# Designing a minibinder for an Agrobacterium helix-turn-helix protein

The target is a helix-turn-helix domain-containing protein from Agrobacterium.

Target sequence: MMSDGSHDILGMLREIEAHYRAKGASSPQNEIADALGVNQSAVSKWLTKKVRPDRHAVKIMALYYQTTGNAVRLPLVQDRLPAEIKTLVEIARELGTDERASVVDYASSLLSKGS

Starting binder sequence: SKEKLMKLAETTIKLLEILKRKAKDKKAKEDLEALINVAKAIPKSPNLKKQRETFEQLIEMIKDIAEKEGLLPIFKEYEKEMMKLIKEIFKPLD

Co-folded model of the target and the binder:
Amino acid sequence: MMSDGSHDILGMLREIEAHYRAKGASSPQNEIADALGVNQSAVSKWLTKKVRPDRHAVKIMALYYQTTGNAVRLPLVQDRLPAEIKTLVEIARELGTDERASVVDYASSLLSKGS
Amino acid sequence: SKEKLMKLAETTIKLLEILKRKAKDKKAKEDLEALINVAKAIPKSPNLKKQRETFEQLIEMIKDIAEKEGLLPIFKEYEKEMMKLIKEIFKPLD
């Protein structure tokens, strides 16, 4: 899921780059950088996979829509959760309904105790 | 109709501007500003199906940001009107 989200963002960037190139831009990466308010070097590092563009995912999606007319789902909020919460979610997926209810009851009792 | 589509975009932009003003996180403000630009662009699209898909995604993203910033009550104030307009505008696709 998270890896697919990263590929989706890079795919969007490559299509935006192709859009600017088709319109005759001498530096499509500079056009992207200007549109996103970042340095061109950041765009280059994203496209060569040296740096992940996830902080800018919403801006990249917005630019992608503006240039291509296509909507693309962004990664779910779950992908930004602390590792401990992600672990709890994965455990819960493997539990039965009664077991999940028990976990929820226990967690609720902890909230009541203030701990 | 085009009038209802413009009303939906205006309502969505109003919500986004309030959230951007009240949000504390710099990234959240930047993301909300980008979403304002999306909301302005949707009425210019020639494709009703793509307009619906984009608005549905947009509202989901606004809700996510509002929740993270502790501003979900403000989102809820606008949610009913936005969903009503979406239903009316995009009824022909059903």

Every structure and binding change described here is a computer prediction, not a laboratory observation.

1. What verdict describes the predicted effect on binding of the binder mutations Lys27→Tyr + Val38→Trp? Decline, and a large one. In helix 2 of the starting binder, Lys27 rests against target Arg55, and Val38 against target Ala62 and Tyr65. With aromatic rings at both positions, the binder has no reliable placement on the target. This interface may be unable to absorb the added bulk as it stands, but neither mutation can be blamed alone. The starting design remains the current lead.

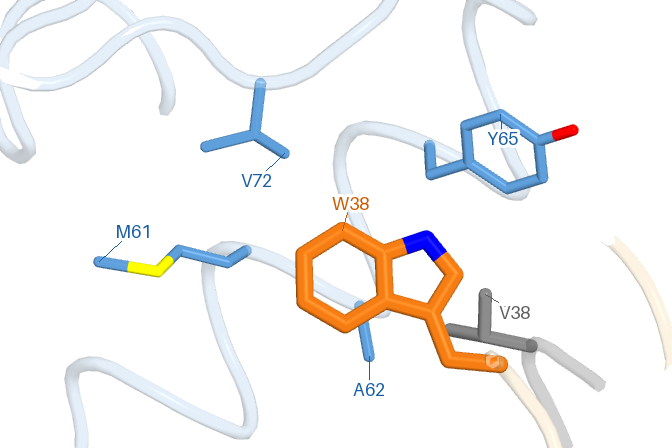
Binder Val38→Trp, with the old side chain in gray, the new one in orange, and target Met61, Ala62, Tyr65 and Val72 in blue. Throughout, dashed lines are the polar contacts of just the one model drawn; the text follows the consensus of the predictions, so the two can differ.

2. Is Asp31→Ala + Val38→Glu + Glu60→Asn expected to increase affinity for the target? No; a large decrease is expected. In the current lead, Asp31 in helix 2 touches target Val58, and Glu60 in helix 3 forms a salt bridge with target Arg73. The variant's binding position is uncertain. Asparagine cannot supply that charge pair, and glutamate at binder position 38 probably suits the nonpolar surface of target Ala62 and Tyr65 poorly. All three mutations are dropped.

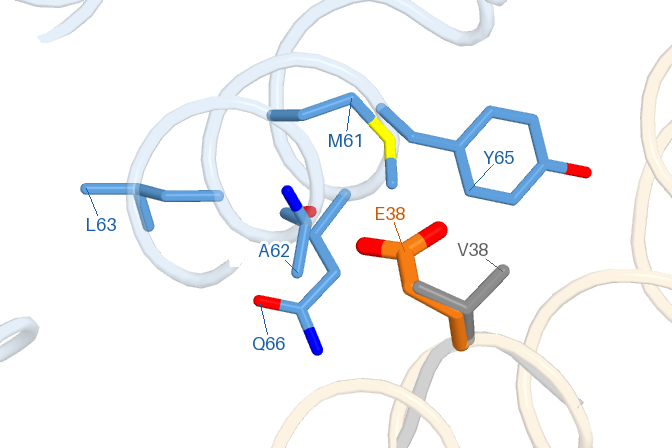
Binder Val38→Glu, overlaid on the earlier design's pose, near target Ala62, Tyr65 and Gln66.

3. Does Lys27→Asp + Ile42→Val + Leu48→Lys rate as positive, negative or null for predicted affinity? Negative, most likely. Binder Ile42 in helix 2 lies against target Tyr65, while binder Leu48 in helix 3 has no lasting target contact. The variant cannot be placed with confidence. Shorter side chains at binder positions 27 and 42 may fall short of target Arg55 and Tyr65, even though aspartate's charge complements arginine. The current lead stays.

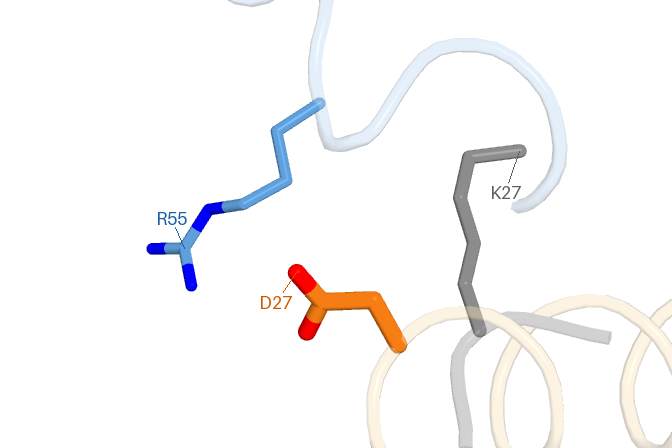
Binder Lys27→Asp beside target Arg55.

4. Which word fits the modelled binding of Glu30→Val + Val38→Met + Ala41→Val, stronger or weaker? Weaker, by a wide margin. All three sit in binder helix 2, where Glu30 grazes target Lys59 and both Val38 and Ala41 meet target Tyr65. No dependable complex emerges for the variant, which is set aside. Enlarging two neighbors at once could crowd the tyrosine, and valine is a comparatively poor helix former.

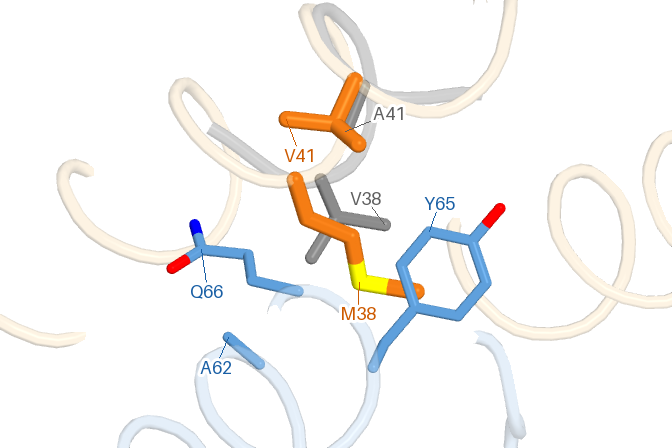
Binder Val38→Met + Ala41→Val with target Ala62, Tyr65 and Gln66.

5. What does Leu35→Asn + Gln57→Phe + Lys68→Asp mean for computed binding? Decline, and a steep one. Binder Leu35 in helix 2 covers target Val58. In binder helix 3, Gln57 hydrogen-bonds to the backbone of target Val72, and Lys68 has no steady partner. The variant's contacts are unresolved, but asparagine is a poor match for valine and phenylalanine's side chain cannot make that hydrogen bond, so either could contribute. Nothing is carried forward.

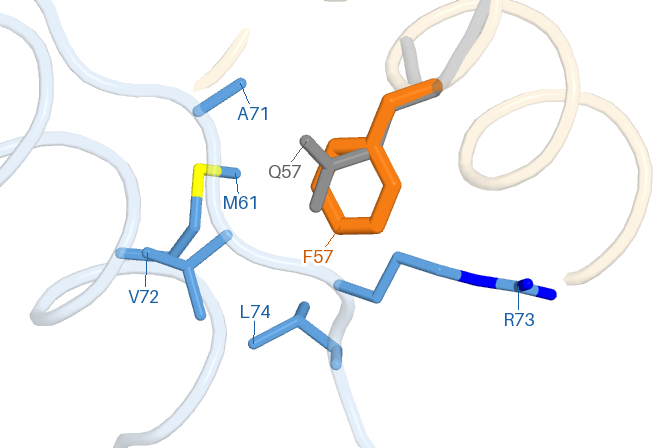
Binder Gln57→Phe, overlaid on the earlier design's pose, with target Ala71, Val72, Arg73 and Leu74.

6. Should Lys27→Gln + Ile42→Glu + Asp64→Leu be expected to raise affinity? No; a sharp fall is expected. Binder Asp64 in helix 3 has no persistent target contact in the current lead, whereas binder Lys27 and Ile42 lean on target Arg55 and Tyr65, respectively. The variant finds no convincing way to dock and is discarded. One plausible cost is placing a charge where a hydrophobic side chain meets the tyrosine ring.

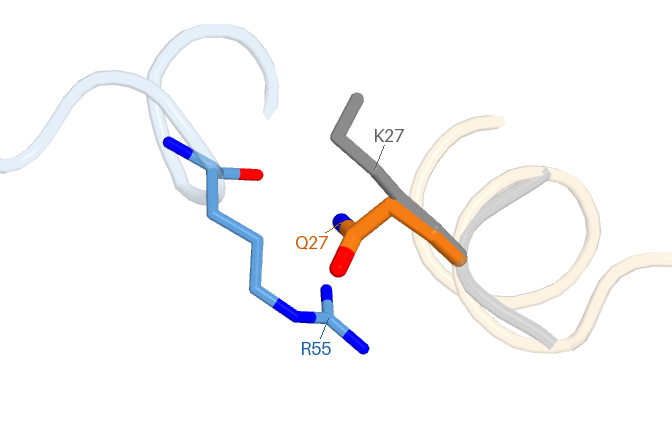
Binder Lys27→Gln, overlaid on the earlier design's pose, beside target Arg55.

7. Is Glu30→Tyr + Ile42→Val + Gln57→Leu positive, negative or null for modelled affinity? Strongly negative, most likely. The mutations alter the binder's glancing contact with target Lys59, its packing against target Tyr65 and its hydrogen bond to target Val72. With no trustworthy structure for the variant, the cause is open, though leucine lacks the polar group needed for that bond. The current lead is unchanged.

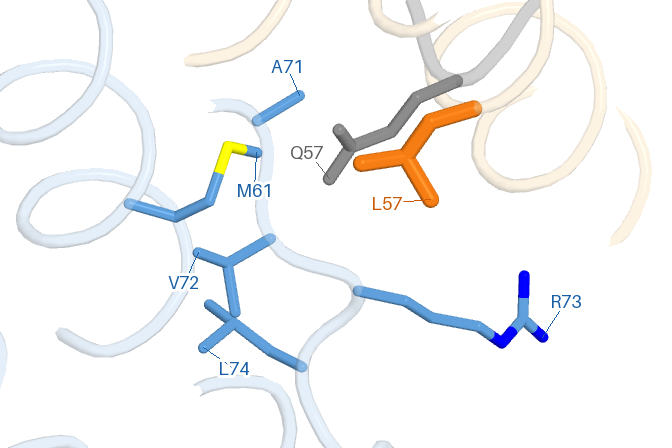
Binder Gln57→Leu with target Met61, Ala71, Val72, Arg73 and Leu74.

8. Is binding predicted to be stronger or weaker with Ala41→Leu + Glu53→Ile + Met61→Leu? Stronger. In binder helix 2, Leu41 reaches target Gln66, where alanine touched target Tyr65. In helix 3, Ile53 gains a contact with target Ala71 that glutamate lacked, and binder residue 61 shifts from the target's own Met61 to target Leu74. Broader nonpolar coverage is a reasonable explanation, although the credit cannot be divided. This variant becomes the current lead.

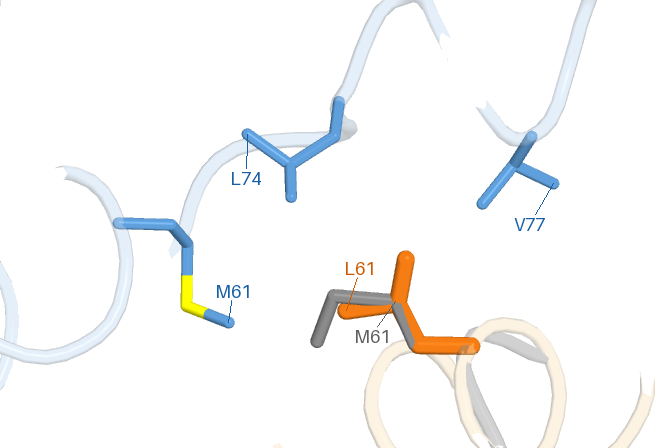
Binder Met61→Leu, with the old binder overlaid on the new pose, near target Met61, Leu74 and Val77.

9. Which verdict sums up predicted binding after Asp31→Ser + Ile42→Val + Lys68→Arg? Decline, and a marked one. In the current lead, binder Lys68 now lies against target Arg80, bringing two positive charges together. Arginine would keep that repulsion, while the other mutations shorten side chains that face target Val58 and Tyr65. These are only possible causes, since the variant has no well-defined position on the target. It is not kept.

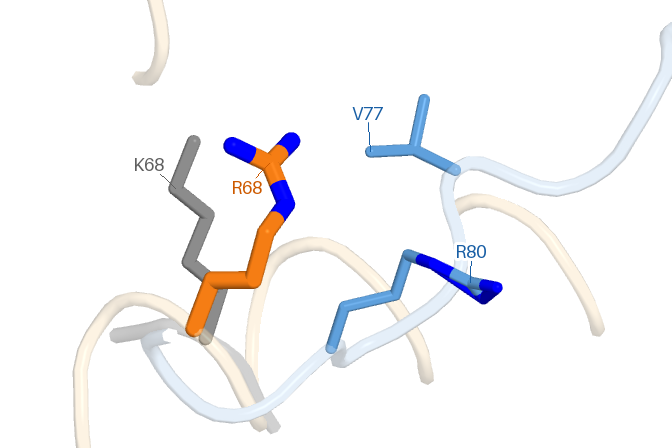
Binder Lys68→Arg with target Val77 and Arg80.

10. Is an increase in affinity expected from Asn37→His + Leu41→Ser + Asp64→Ile? No; a large decrease is expected. In binder helix 2, Asn37 brushes target Gln66 and Leu41 presses against it, while binder Asp64 now touches target Arg80. The variant's placement is unreliable. Serine probably gives up leucine's packing, and isoleucine removes a negative charge beside the arginine. The current lead holds.

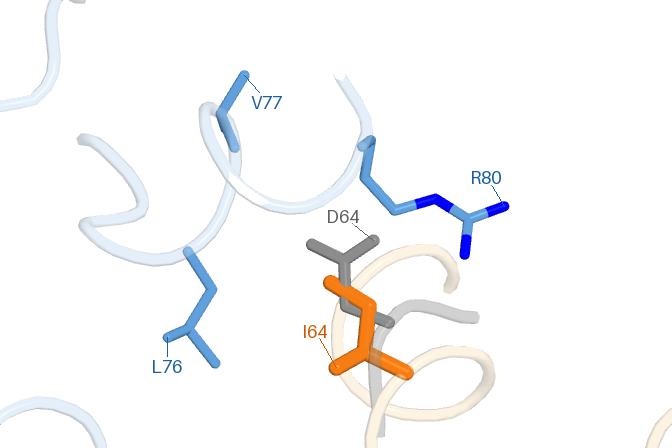
Binder Asp64→Ile with target Leu76, Val77 and Arg80.

11. How does Lys50→Tyr + Asp64→Glu rate for computed affinity: positive, negative or null? Negative, most likely. Binder Lys50 in helix 3 hydrogen-bonds to target Asn70, whereas tyrosine only skims the target loop at Gly69, Asn70 and Ala71. Binder Glu64 keeps aspartate's charge but exchanges packing against target Arg80 for a faint contact with target Leu76. Trading definite contacts for marginal ones probably explains the loss, and both mutations are dropped.

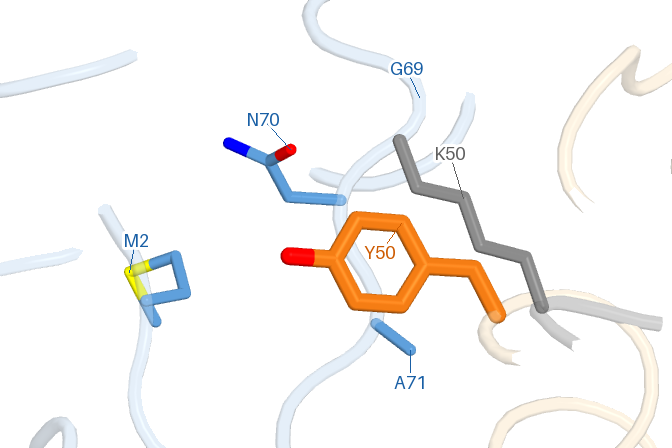
Binder Lys50→Tyr with target Gly69, Asn70 and Ala71.

12. Does Lys27→Tyr + Val38→Trp + Lys50→Val make predicted binding stronger or weaker? Stronger. Binder Tyr27 keeps the packing against target Arg55 and adds a hydrogen bond to it. Binder Trp38 spreads beyond target Ala62 and Tyr65 to Met61 and Val72, a largely nonpolar patch suited to a broad ring. Binder Val50 gives up the bond to target Asn70 and nestles against target Tyr65 and Ala71, while binder Leu61 picks up target Met61. The same two aromatics fare badly in step 1, so their value appears to depend on Val50, the step 8 mutations, or both. All three join the current lead.

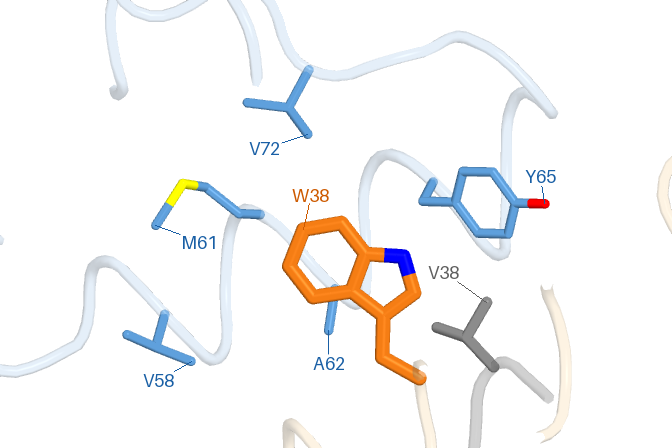
Binder Val38→Trp with target Val58, Met61, Ala62, Tyr65 and Val72.

13. What is the modelled binding consequence of Lys49→Glu + Gln57→Thr? Improvement. In the current lead, binder Gln57 simply rests on target Val72. Threonine keeps that contact, hydrogen-bonds to the Val72 backbone and also touches target Leu74, so its hydroxyl and methyl groups seem well matched to this loop. Binder Thr54 gains a bond to the same backbone, while binder Ala34 loses touch with target Lys59. Binder position 49, also in helix 3, has no steady target contact before or after, though its charge reversal could contribute. Both mutations are kept.

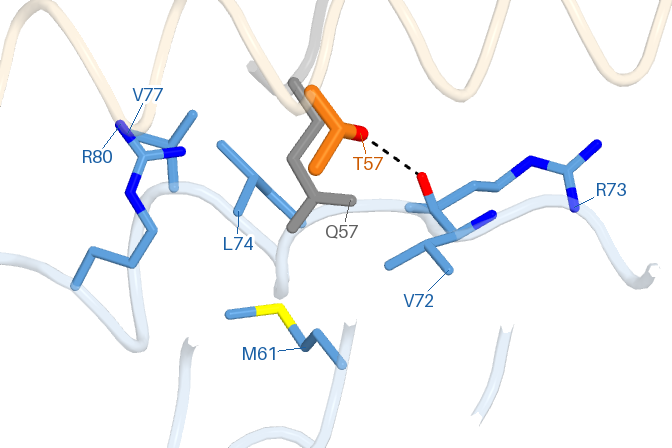
Binder Gln57→Thr with target Met61, Val72, Arg73 and Leu74.

14. Is Ile42→Asp + Ile53→Leu + Leu61→Glu expected to improve affinity? No; a steep drop is expected. Binder Ile42 meets target Tyr65, binder Ile53 meets target Ala71 and Arg73, and binder Leu61 meets target Met61 and Leu74. No credible bound arrangement is found for the variant. Two hydrophobic side chains become acids, which are probably costly to bury because they must shed water. The current lead stays.

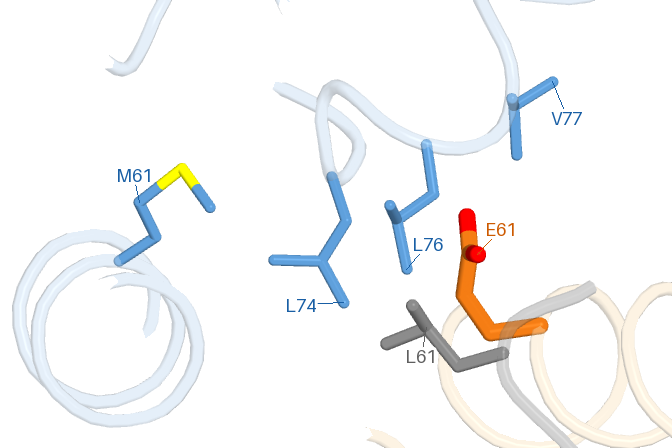
Binder Leu61→Glu with target Met61, Leu74, Leu76 and Val77.

15. For predicted affinity, is Leu41→Phe + Thr57→Ser + Leu61→Glu positive, negative or null? Very negative, most likely. Phenylalanine adds bulk by target Gln66, and serine removes a methyl group by target Val72 and Leu74, but the new contacts cannot be established. Binder Glu61 is shared with step 14, which suggests, without isolating it, that a charge is unwelcome beside target Met61 and Leu74. None of these is retained.

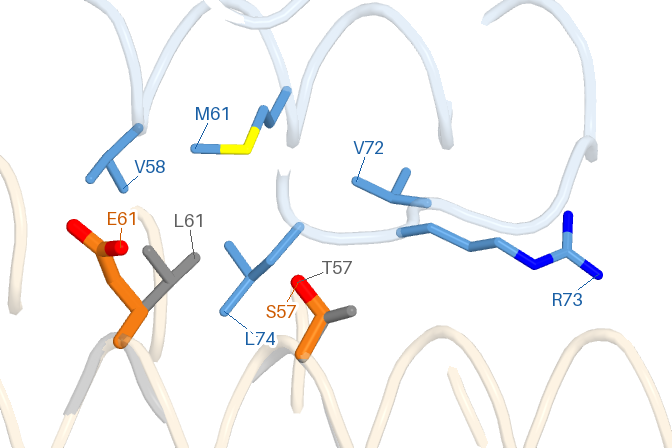
Binder Leu61→Glu + Thr57→Ser, overlaid on the earlier design's pose, near target Met61, Val72 and Leu74.

16. With Lys14→Glu + Asn47→Asp + Leu58→Ile, is computed binding stronger or weaker? Stronger. These binder positions lie in helix 1, a loop and helix 3, respectively, and none holds a steady target contact before or after. Elsewhere, target Tyr65 gains binder Leu41, regains binder Val50 and loses binder Ile42, and binder Thr54 loses its bond to target Val72. The contacts do not clearly explain the gain. Added negative charge might suit this arginine-rich site, or the helices might settle differently. All three mutations are carried forward.

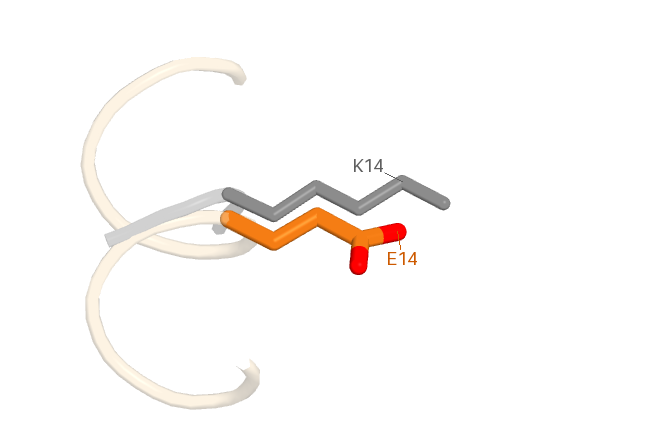
Binder Lys14→Glu, with no target residue close enough to be drawn.

The best design is the one from step 16, which also carries the mutations of steps 8, 12 and 13. It is predicted to bind far better than the starting design, and its interface is modelled with confidence.

Final binder sequence: SKEKLMKLAETTIELLEILKRKAKDKYAKEDLEALINWAKLIPKSPDLEVQRITFETIIELIKDIAEKEGLLPIFKEYEKEMMKLIKEIFKPLD

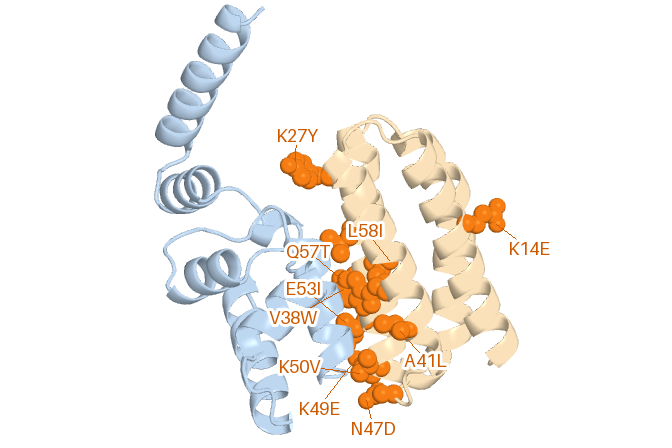
The whole final complex, with the target in pale blue, the binder in pale orange and the side chains that differ from the start as orange spheres.

The predictions favor a binder that lays two helices over a largely nonpolar surface around target Tyr65. On binder helix 2, they favor Trp38 across target Met61, Ala62, Tyr65 and Val72, and Tyr27 against target Arg55, although this aromatic pair succeeds only alongside other mutations. Binder Leu41 offers an aliphatic surface to target Tyr65 and Gln66, and binder Asp31 and Leu35 cover target Val58.

On binder helix 3, the favored side chains are mostly branched and nonpolar: Val50 for target Tyr65 and Ala71, Ile53 for target Ala71 and Arg73, and Leu61 for target Met61 and Leu74. Binder Thr54 adds packing against target Tyr65. The polar links come from binder Thr57, a compact hydrogen-bond partner for the backbone of target Val72, and binder Glu60, whose salt bridge is now with target Arg80.

The predictions disfavor variants with acids at binder positions 38, 42 or 61, small polar residues at 35 or 41, or a purely nonpolar side chain at 57. Every variant that alters binder Asp31, Ile42 or Asp64 also loses ground. Since each mutation is tried with others, these are combinations to be wary of, and no single substitution is shown to be the cause.